Designing a minibinder against a glyoxalase-like protein

The target was a glyoxalase-like domain-containing protein from Actinomycetes, and the sequence used may represent a single domain of it.

Target sequence: MRRTTARTRDRKARSVPSPIRTVTVDCEDPYTLALFWGAVVGSPISNEDQPGANEALVETPHGQPNILFLQVPEKKTVKNRLHFDLGPNSASRDEEVERVIALGATLYADFRTDDGMGFVVLADPEGNEFCIERSDAELAATPRDREVD

The site lay along target strands carrying L107, Y108, A109, D110, V121 and C131, together with the neighbouring loops. Those loops supplied the aromatic rings of F111 and F119 and a scattering of charged residues, including K79, D85, D115, E133 and R134. All structures and binding outcomes described here came from computation, and none was measured.

The starting binder, 66 residues long: DEDTAEITLELDNATEREIKTAIMQASDEFRAENGDDFLAKMKMERIEDGDDTLYIIYLKFIKKEQ

In silico complex, binder last:
Amino acid sequence: MRRTTARTRDRKARSVPSPIRTVTVDCEDPYTLALFWGAVVGSPISNEDQPGANEALVETPHGQPNILFLQVPEKKTVKNRLHFDLGPNSASRDEEVERVIALGATLYADFRTDDGMGFVVLADPEGNEFCIERSDAELAATPRDREVD
Amino acid sequence: DEDTAEITLELDNATEREIKTAIMQASDEFRAENGDDFLAKMKMERIEDGDDTLYIIYLKFIKKEQ
């Protein structure tokens, strides 16, 4: 007789690591930066957020970590030690690059190839670097992408 | 010309992640030595020989206008 007690012996449930709940970004102007990142990820900030507040929250969609902007007195003087990699899923990479620049990002590095590979590095309005990679559709359509490791 | 600089990388049979890593490391090393006043651009050549692929990556750093 097999005894299955998923309620008590499911090793996968016991081993689940803690999720990343929030990514906190220290910044000079939480409101302005939250407006930018909210527009990028498609999540408007709360009507309760005010210009000049010392924090602002972007509630991200689809189970992704939220983004909390927290005012600090220090300015960014070196490359950030963490950056986001954006993977567009409905727009092409190049469409997403143009959209995000129109929202207030600037071009930091353009590592695109003529045949549609590569990626782009942008900076947000406070100069924080992040990448825009190929979309899921573009990755699936490009046979040169190798699966190694 | 002090307003531009070039770096060449060669990678054998690299994955997309390994290519990105090599590009980012070379760009970060350049910035550490020369500052952040540069826009980086890239060209890449693929030379295929049977199952093998050689990637030749040309990085160009162009001083930003203020």

The binder met the site mainly through its first helix and second strand. From the helix, I23 and M24 lay against the target's aromatic patch, while E16, K20 and D28 formed salt bridges. From the strand, A40 and M42 hydrogen-bonded backbone to backbone with target D110. Each round edited the baseline, meaning the best design so far, and was compared with it.

Round 1 tried A40M, which was predicted to impair binding. The binder's alanine had rested against target F111. Methionine kept that contact and the backbone hydrogen bond to D110, and also reached A109, so the contacts did not explain the setback. A long, flexible side chain may simply have fitted poorly so close to the target's backbone. The edit was dropped.

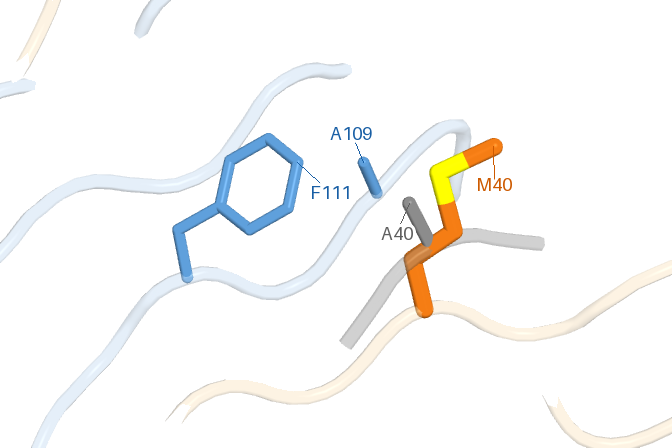
A40M beside target A109 and F111, with the old side chain in gray, the new one in orange and target residues in blue. Here and below, any dashes link polar atoms that lie close in one sampled model; the discussion ignores those that don't recur across predictions.

In round 2, E16K+L59K+K64A was predicted to impair binding severely. The complex could no longer be modelled with confidence, leaving no new contacts to interpret. Before the edits, binder E16 had paired with target R134, L59 on the third strand had touched target F111, and K64 had sat in a loop without a steady partner. Reversing a paired charge and putting lysine against an aromatic ring were both plausible liabilities, but this round could not separate them.

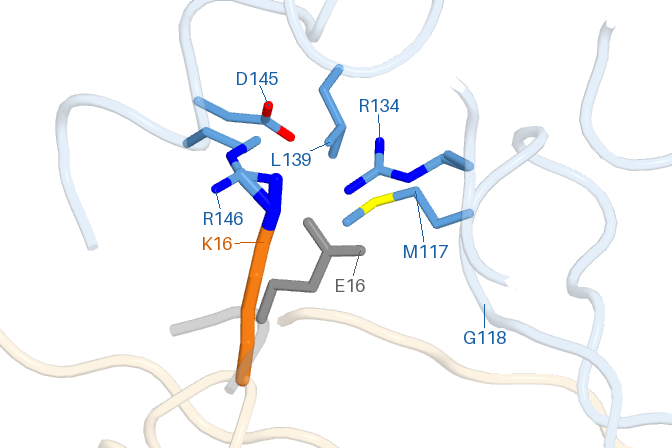
E16K with the target's M117, G118, R134, L139, D145 and R146.

Round 3 made K41M, and predicted binding was essentially unchanged. On the binder's second strand, lysine had only grazed target D110 and F111, and methionine did the same. The positive charge evidently contributed little, despite the nearby aspartate. The baseline kept its lysine.

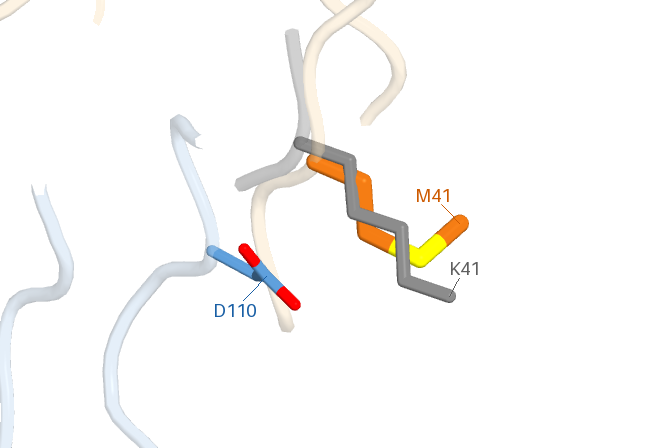
K41M next to target D110.

I23G, in round 4, was predicted to impair binding. Isoleucine had extended from the binder's helix to both F111 and F119 of the target. Glycine scarcely reached F111, and the neighbouring binder M24 lost its contact with target V121. Removing the side chain probably left the two rings poorly covered, and glycine also tends to loosen a helix. Isoleucine stayed.

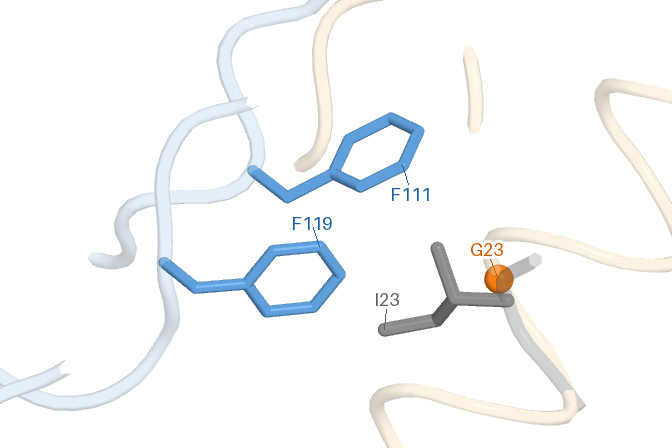
I23G with target F111 and F119.

Round 5 introduced R31G, with little effect on predicted binding. The arginine, farther along the same helix, had lain against target Y108 and hydrogen-bonded to it, whereas glycine made no lasting contact. That interaction therefore seemed dispensable in this background, perhaps because ordering a long arginine costs about as much as its contacts return. With nothing gained, R31 was retained.

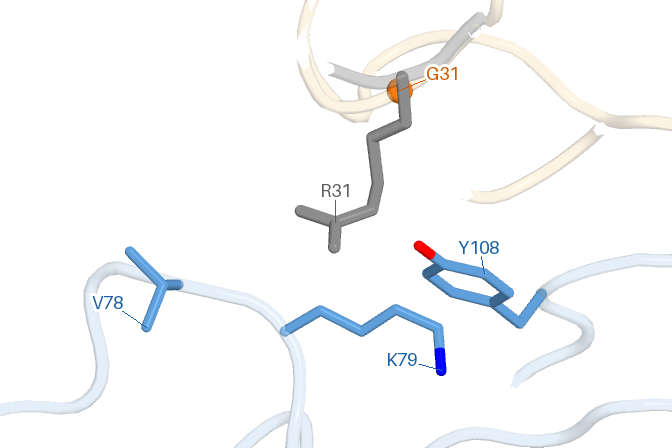
R31G near target V78, K79 and Y108.

Predicted binding also held level in round 6, with T8V. Neither threonine nor the similarly shaped valine, on the binder's first strand, had any consistent contact with the target. The baseline stood.

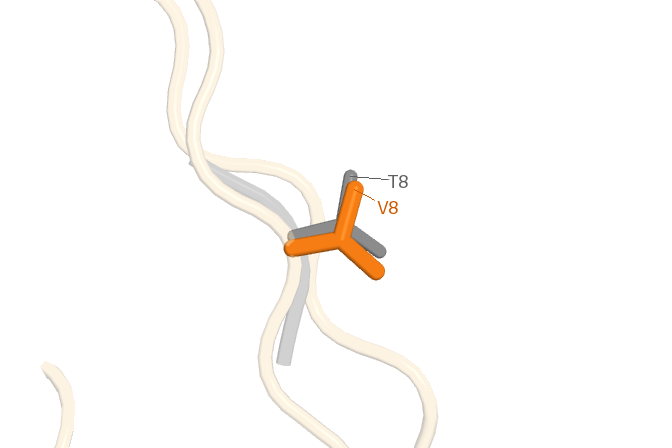
T8V, with no target residue close enough to be drawn.

Round 7 combined E16K+E18D+L39F and was predicted to impair binding. Binder K16 gave up the salt bridge to target R134 and lay against L139 and E147 instead. Position 18 remained out of contact, while F39 spread from the leucine's partner, target L107, onto Y108 and D110. Elsewhere, binder R46 lost its salt bridge to target D115. The broken charge pairs may have outweighed the broader aromatic contact, though no single edit could be blamed, and all were discarded. Because E16K was compatible with a modelled pose here, it was probably not the sole cause of the collapse in round 2.

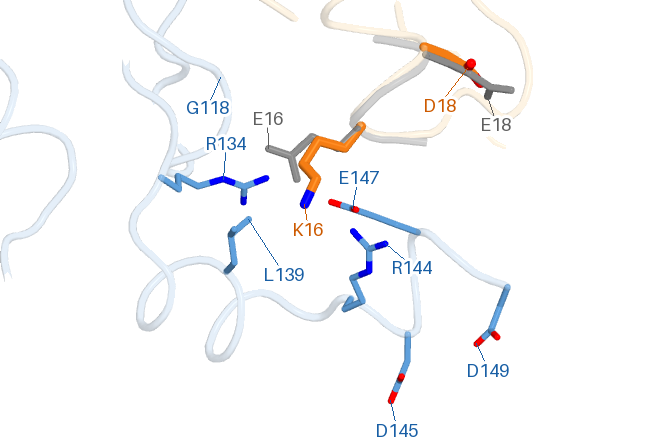
E16K and E18D, with target residues including R134, L139, D145 and E147.

With K20R in round 8, predicted binding stayed about where it was. Arginine preserved the lysine's salt bridges to target D85 and E133 and its contact with F119, but no longer touched C131. Nearby, binder M24 gained target F111 while I23 lost F119. Either positive side chain appeared to suit this acidic spot, and lysine remained.

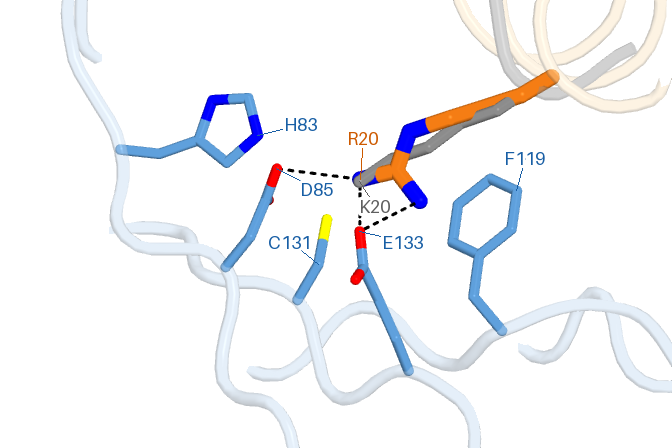
K20R among target H83, D85, F119, C131 and E133.

Round 9 tested T15Y and brought no real change in predicted binding. Threonine, in the loop before the binder's helix, had just brushed target R146. Tyrosine lay against R146, V148 and D149, and binder R46 and Y55 both picked up target D145. These residues belong to the target's C-terminal tail, which may be too mobile for extra contacts to pay. The edit was not kept.

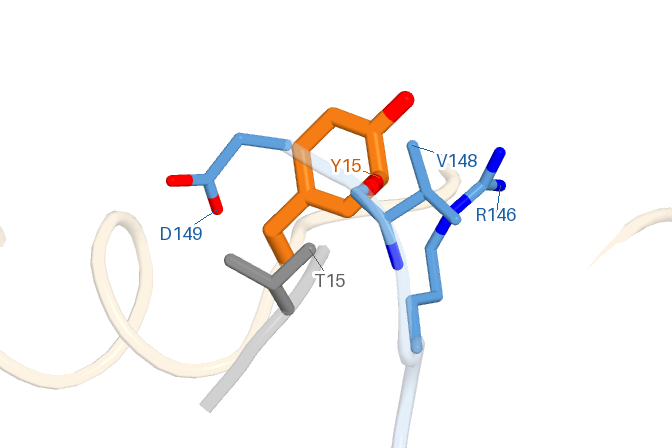
T15Y with target R146, V148 and D149.

K20M+L39Q+K41A, the edits of round 10, were together predicted to impair binding. No reliable pose emerged. Methionine removed the binder charge that had paired with target D85 and E133, glutamine put a polar group where leucine had met target L107, and alanine shortened a side chain that had hardly engaged. Given round 3, the first two were likelier culprits, although neither was tested alone. The baseline was unchanged.

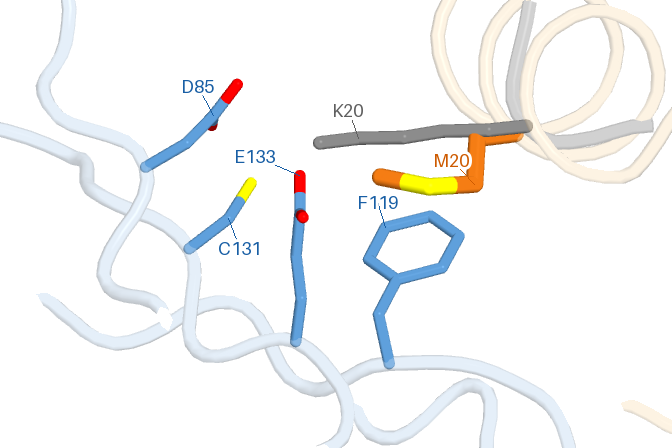
K20M with target D85, F119, C131 and E133.

Round 11 made A40P, which was predicted to improve binding. Proline kept the contact with target F111, added A109 and preserved the backbone hydrogen bond to D110, which proline can accept through its carbonyl. Methionine had reached the same partners and fared worse, so touching A109 could not be the whole explanation. More likely the compact ring fitted the space, or held the binder's backbone in a shape suited to pairing with the target. This design became the baseline.

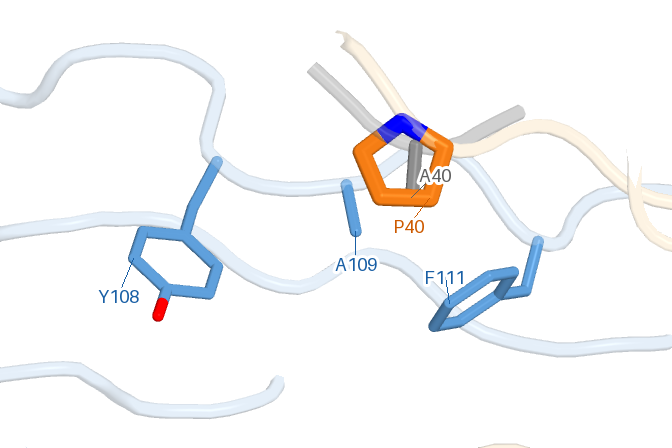
A40P beside target Y108, A109 and F111.

In round 12, K41Y left predicted binding much the same. Tyrosine settled against target D110, which lysine had only skimmed, and binder L39 gained a contact with target Y108. The closer fit was apparently not enough by itself, and the edit was set aside.

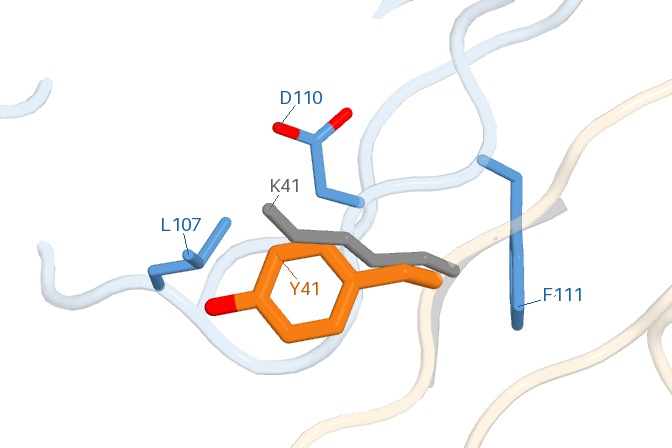
K41Y with target L107, D110 and F111.

Round 13 brought together S27D+L39I+K41Y, a set predicted to improve binding. On the binder's helix, D27 pressed against target F111, which serine had barely reached. I39 stayed on target L107, and Y41 now covered L107 as well as D110. Binder M24 gained F111 and R31 added a hydrogen bond to the backbone of Y108, while I23 lost F119 and M42 lost T113. Since K41Y alone had been neutral, the gain presumably needed at least one of the other edits, possibly working with the tyrosine. Aspartate is an unusual partner for a phenyl ring, and its own contribution remained unknown. All three were carried forward.

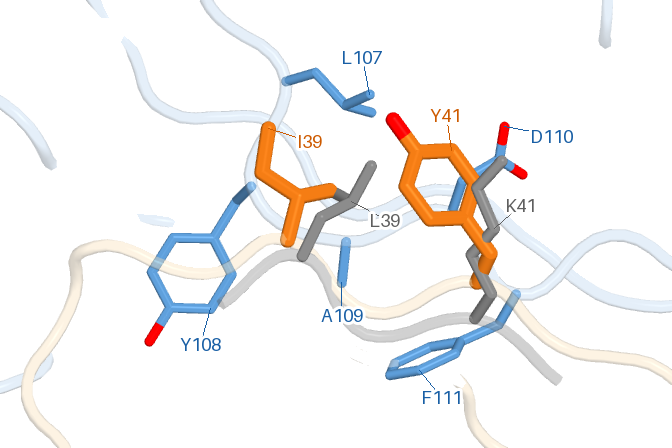
L39I and K41Y along the target's L107, Y108, A109, D110 and F111.

Round 14 tried M24P+R31Y+Y55F, and the set was predicted to impair binding drastically. The modelled pose became too uncertain to read. In the baseline, binder M24 had lain across target F111, F119 and V121, R31 had hydrogen-bonded to Y108, and Y55 had only approached the target's tail. Proline was the natural suspect, because in mid-helix it breaks backbone hydrogen bonding, and here it also removed a central hydrophobic side chain. It was not isolated, however, and the whole set was rejected.

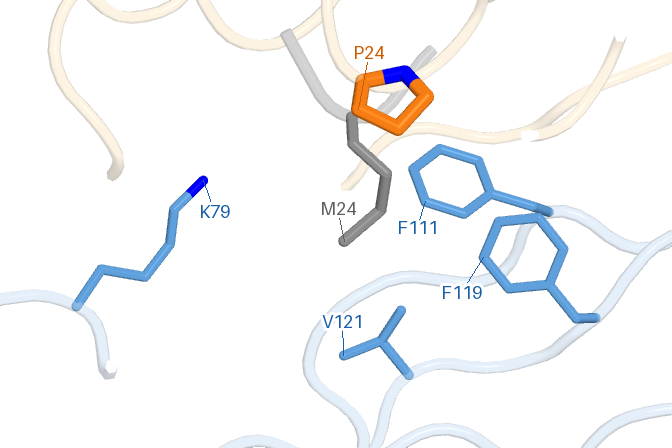
M24P with target K79, F111, F119 and V121.

I23V followed in round 15 and was predicted to improve binding. In this baseline the binder's isoleucine had touched only target F111, whereas the smaller valine met both F111 and F119. Binder M42 recovered target T113, although M24 left F111. Taken with the glycine result, this suggested that the position needed a hydrophobic side chain, but that one carbon fewer let the helix seat better in this background. Valine entered the baseline.

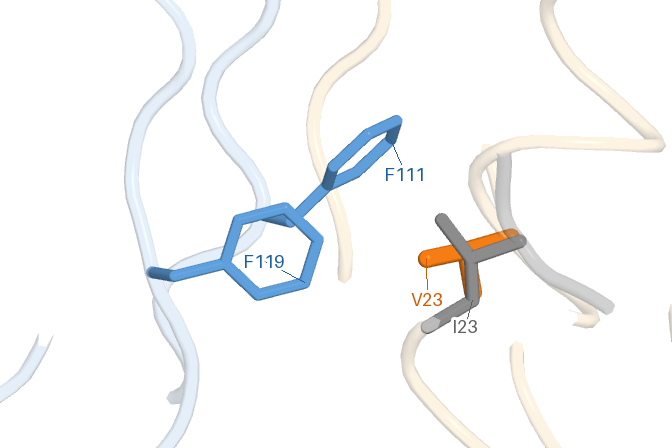
I23V with target F111 and F119.

Round 16 made the reversion P40A, which was predicted to impair binding. Alanine matched proline's contacts with target A109 and F111 and its backbone hydrogen bond to D110. The differences lay elsewhere: binder V23 lost target F119 and Y41 lost L107, while M24 gained V121 and D36 gained Y108, including a hydrogen bond. This fitted the idea that proline helped position the surrounding interface, and P40 was kept.

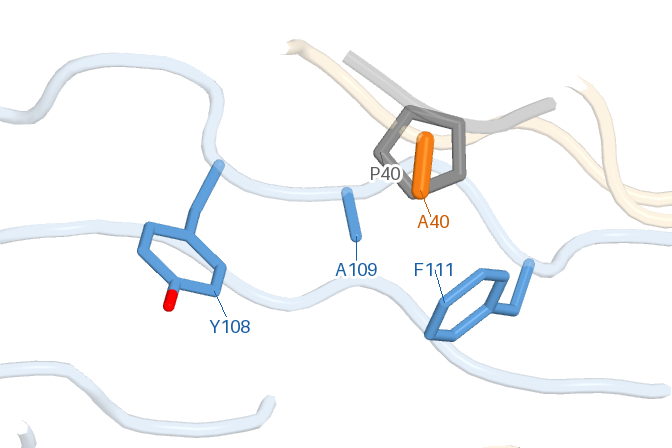
P40A beside target Y108, A109 and F111.

The best design overall came from round 15 and carried I23V+S27D+L39I+A40P+K41Y. It was predicted to bind far better than the starting design, with a confidently modelled interface.

Final sequence: DEDTAEITLELDNATEREIKTAVMQADDEFRAENGDDFIPYMKMERIEDGDDTLYIIYLKFIKKEQ

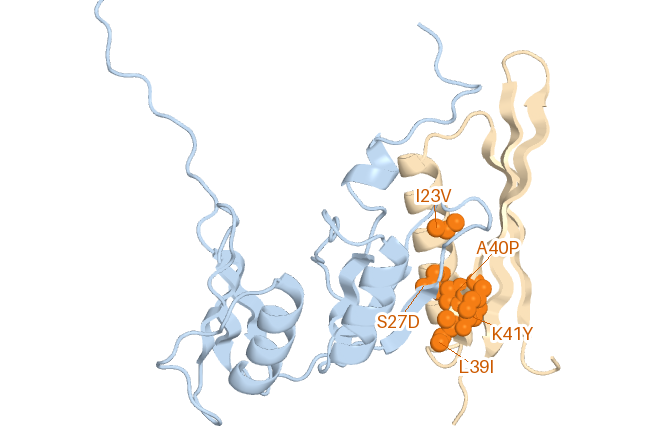
The whole final complex, with the target in pale blue, the binder in pale orange and side chains that differ from the start as orange spheres.

The predictions favored a binder that closely surrounded target F111 and F119 while pairing its backbone with D110. On the binder's helix, that meant a modest hydrophobic residue at 23, with valine the best tried, beside M24 and D27. On the second strand it meant proline at 40, M42 sharing the backbone pairing, and I39 and Y41 over target L107, the latter two supported only as part of a set with D27. L59 completed the cover of F111. Around this core, the favored designs kept complementary charges: lysine at 20, or arginine about equally, for target D85 and E133, E16 for R134, D28 for K79 and R46 for D115.

The predictions argued against glycine at 23 and against methionine or alanine at 40. Combined edits also cautioned, less directly, against proline within the helix, reversing or removing the paired charges, and polar or charged residues at 39 and 59. Extra contacts with the target's tail brought no predicted benefit, and fit around the aromatic patch appeared to matter more than reaching additional residues.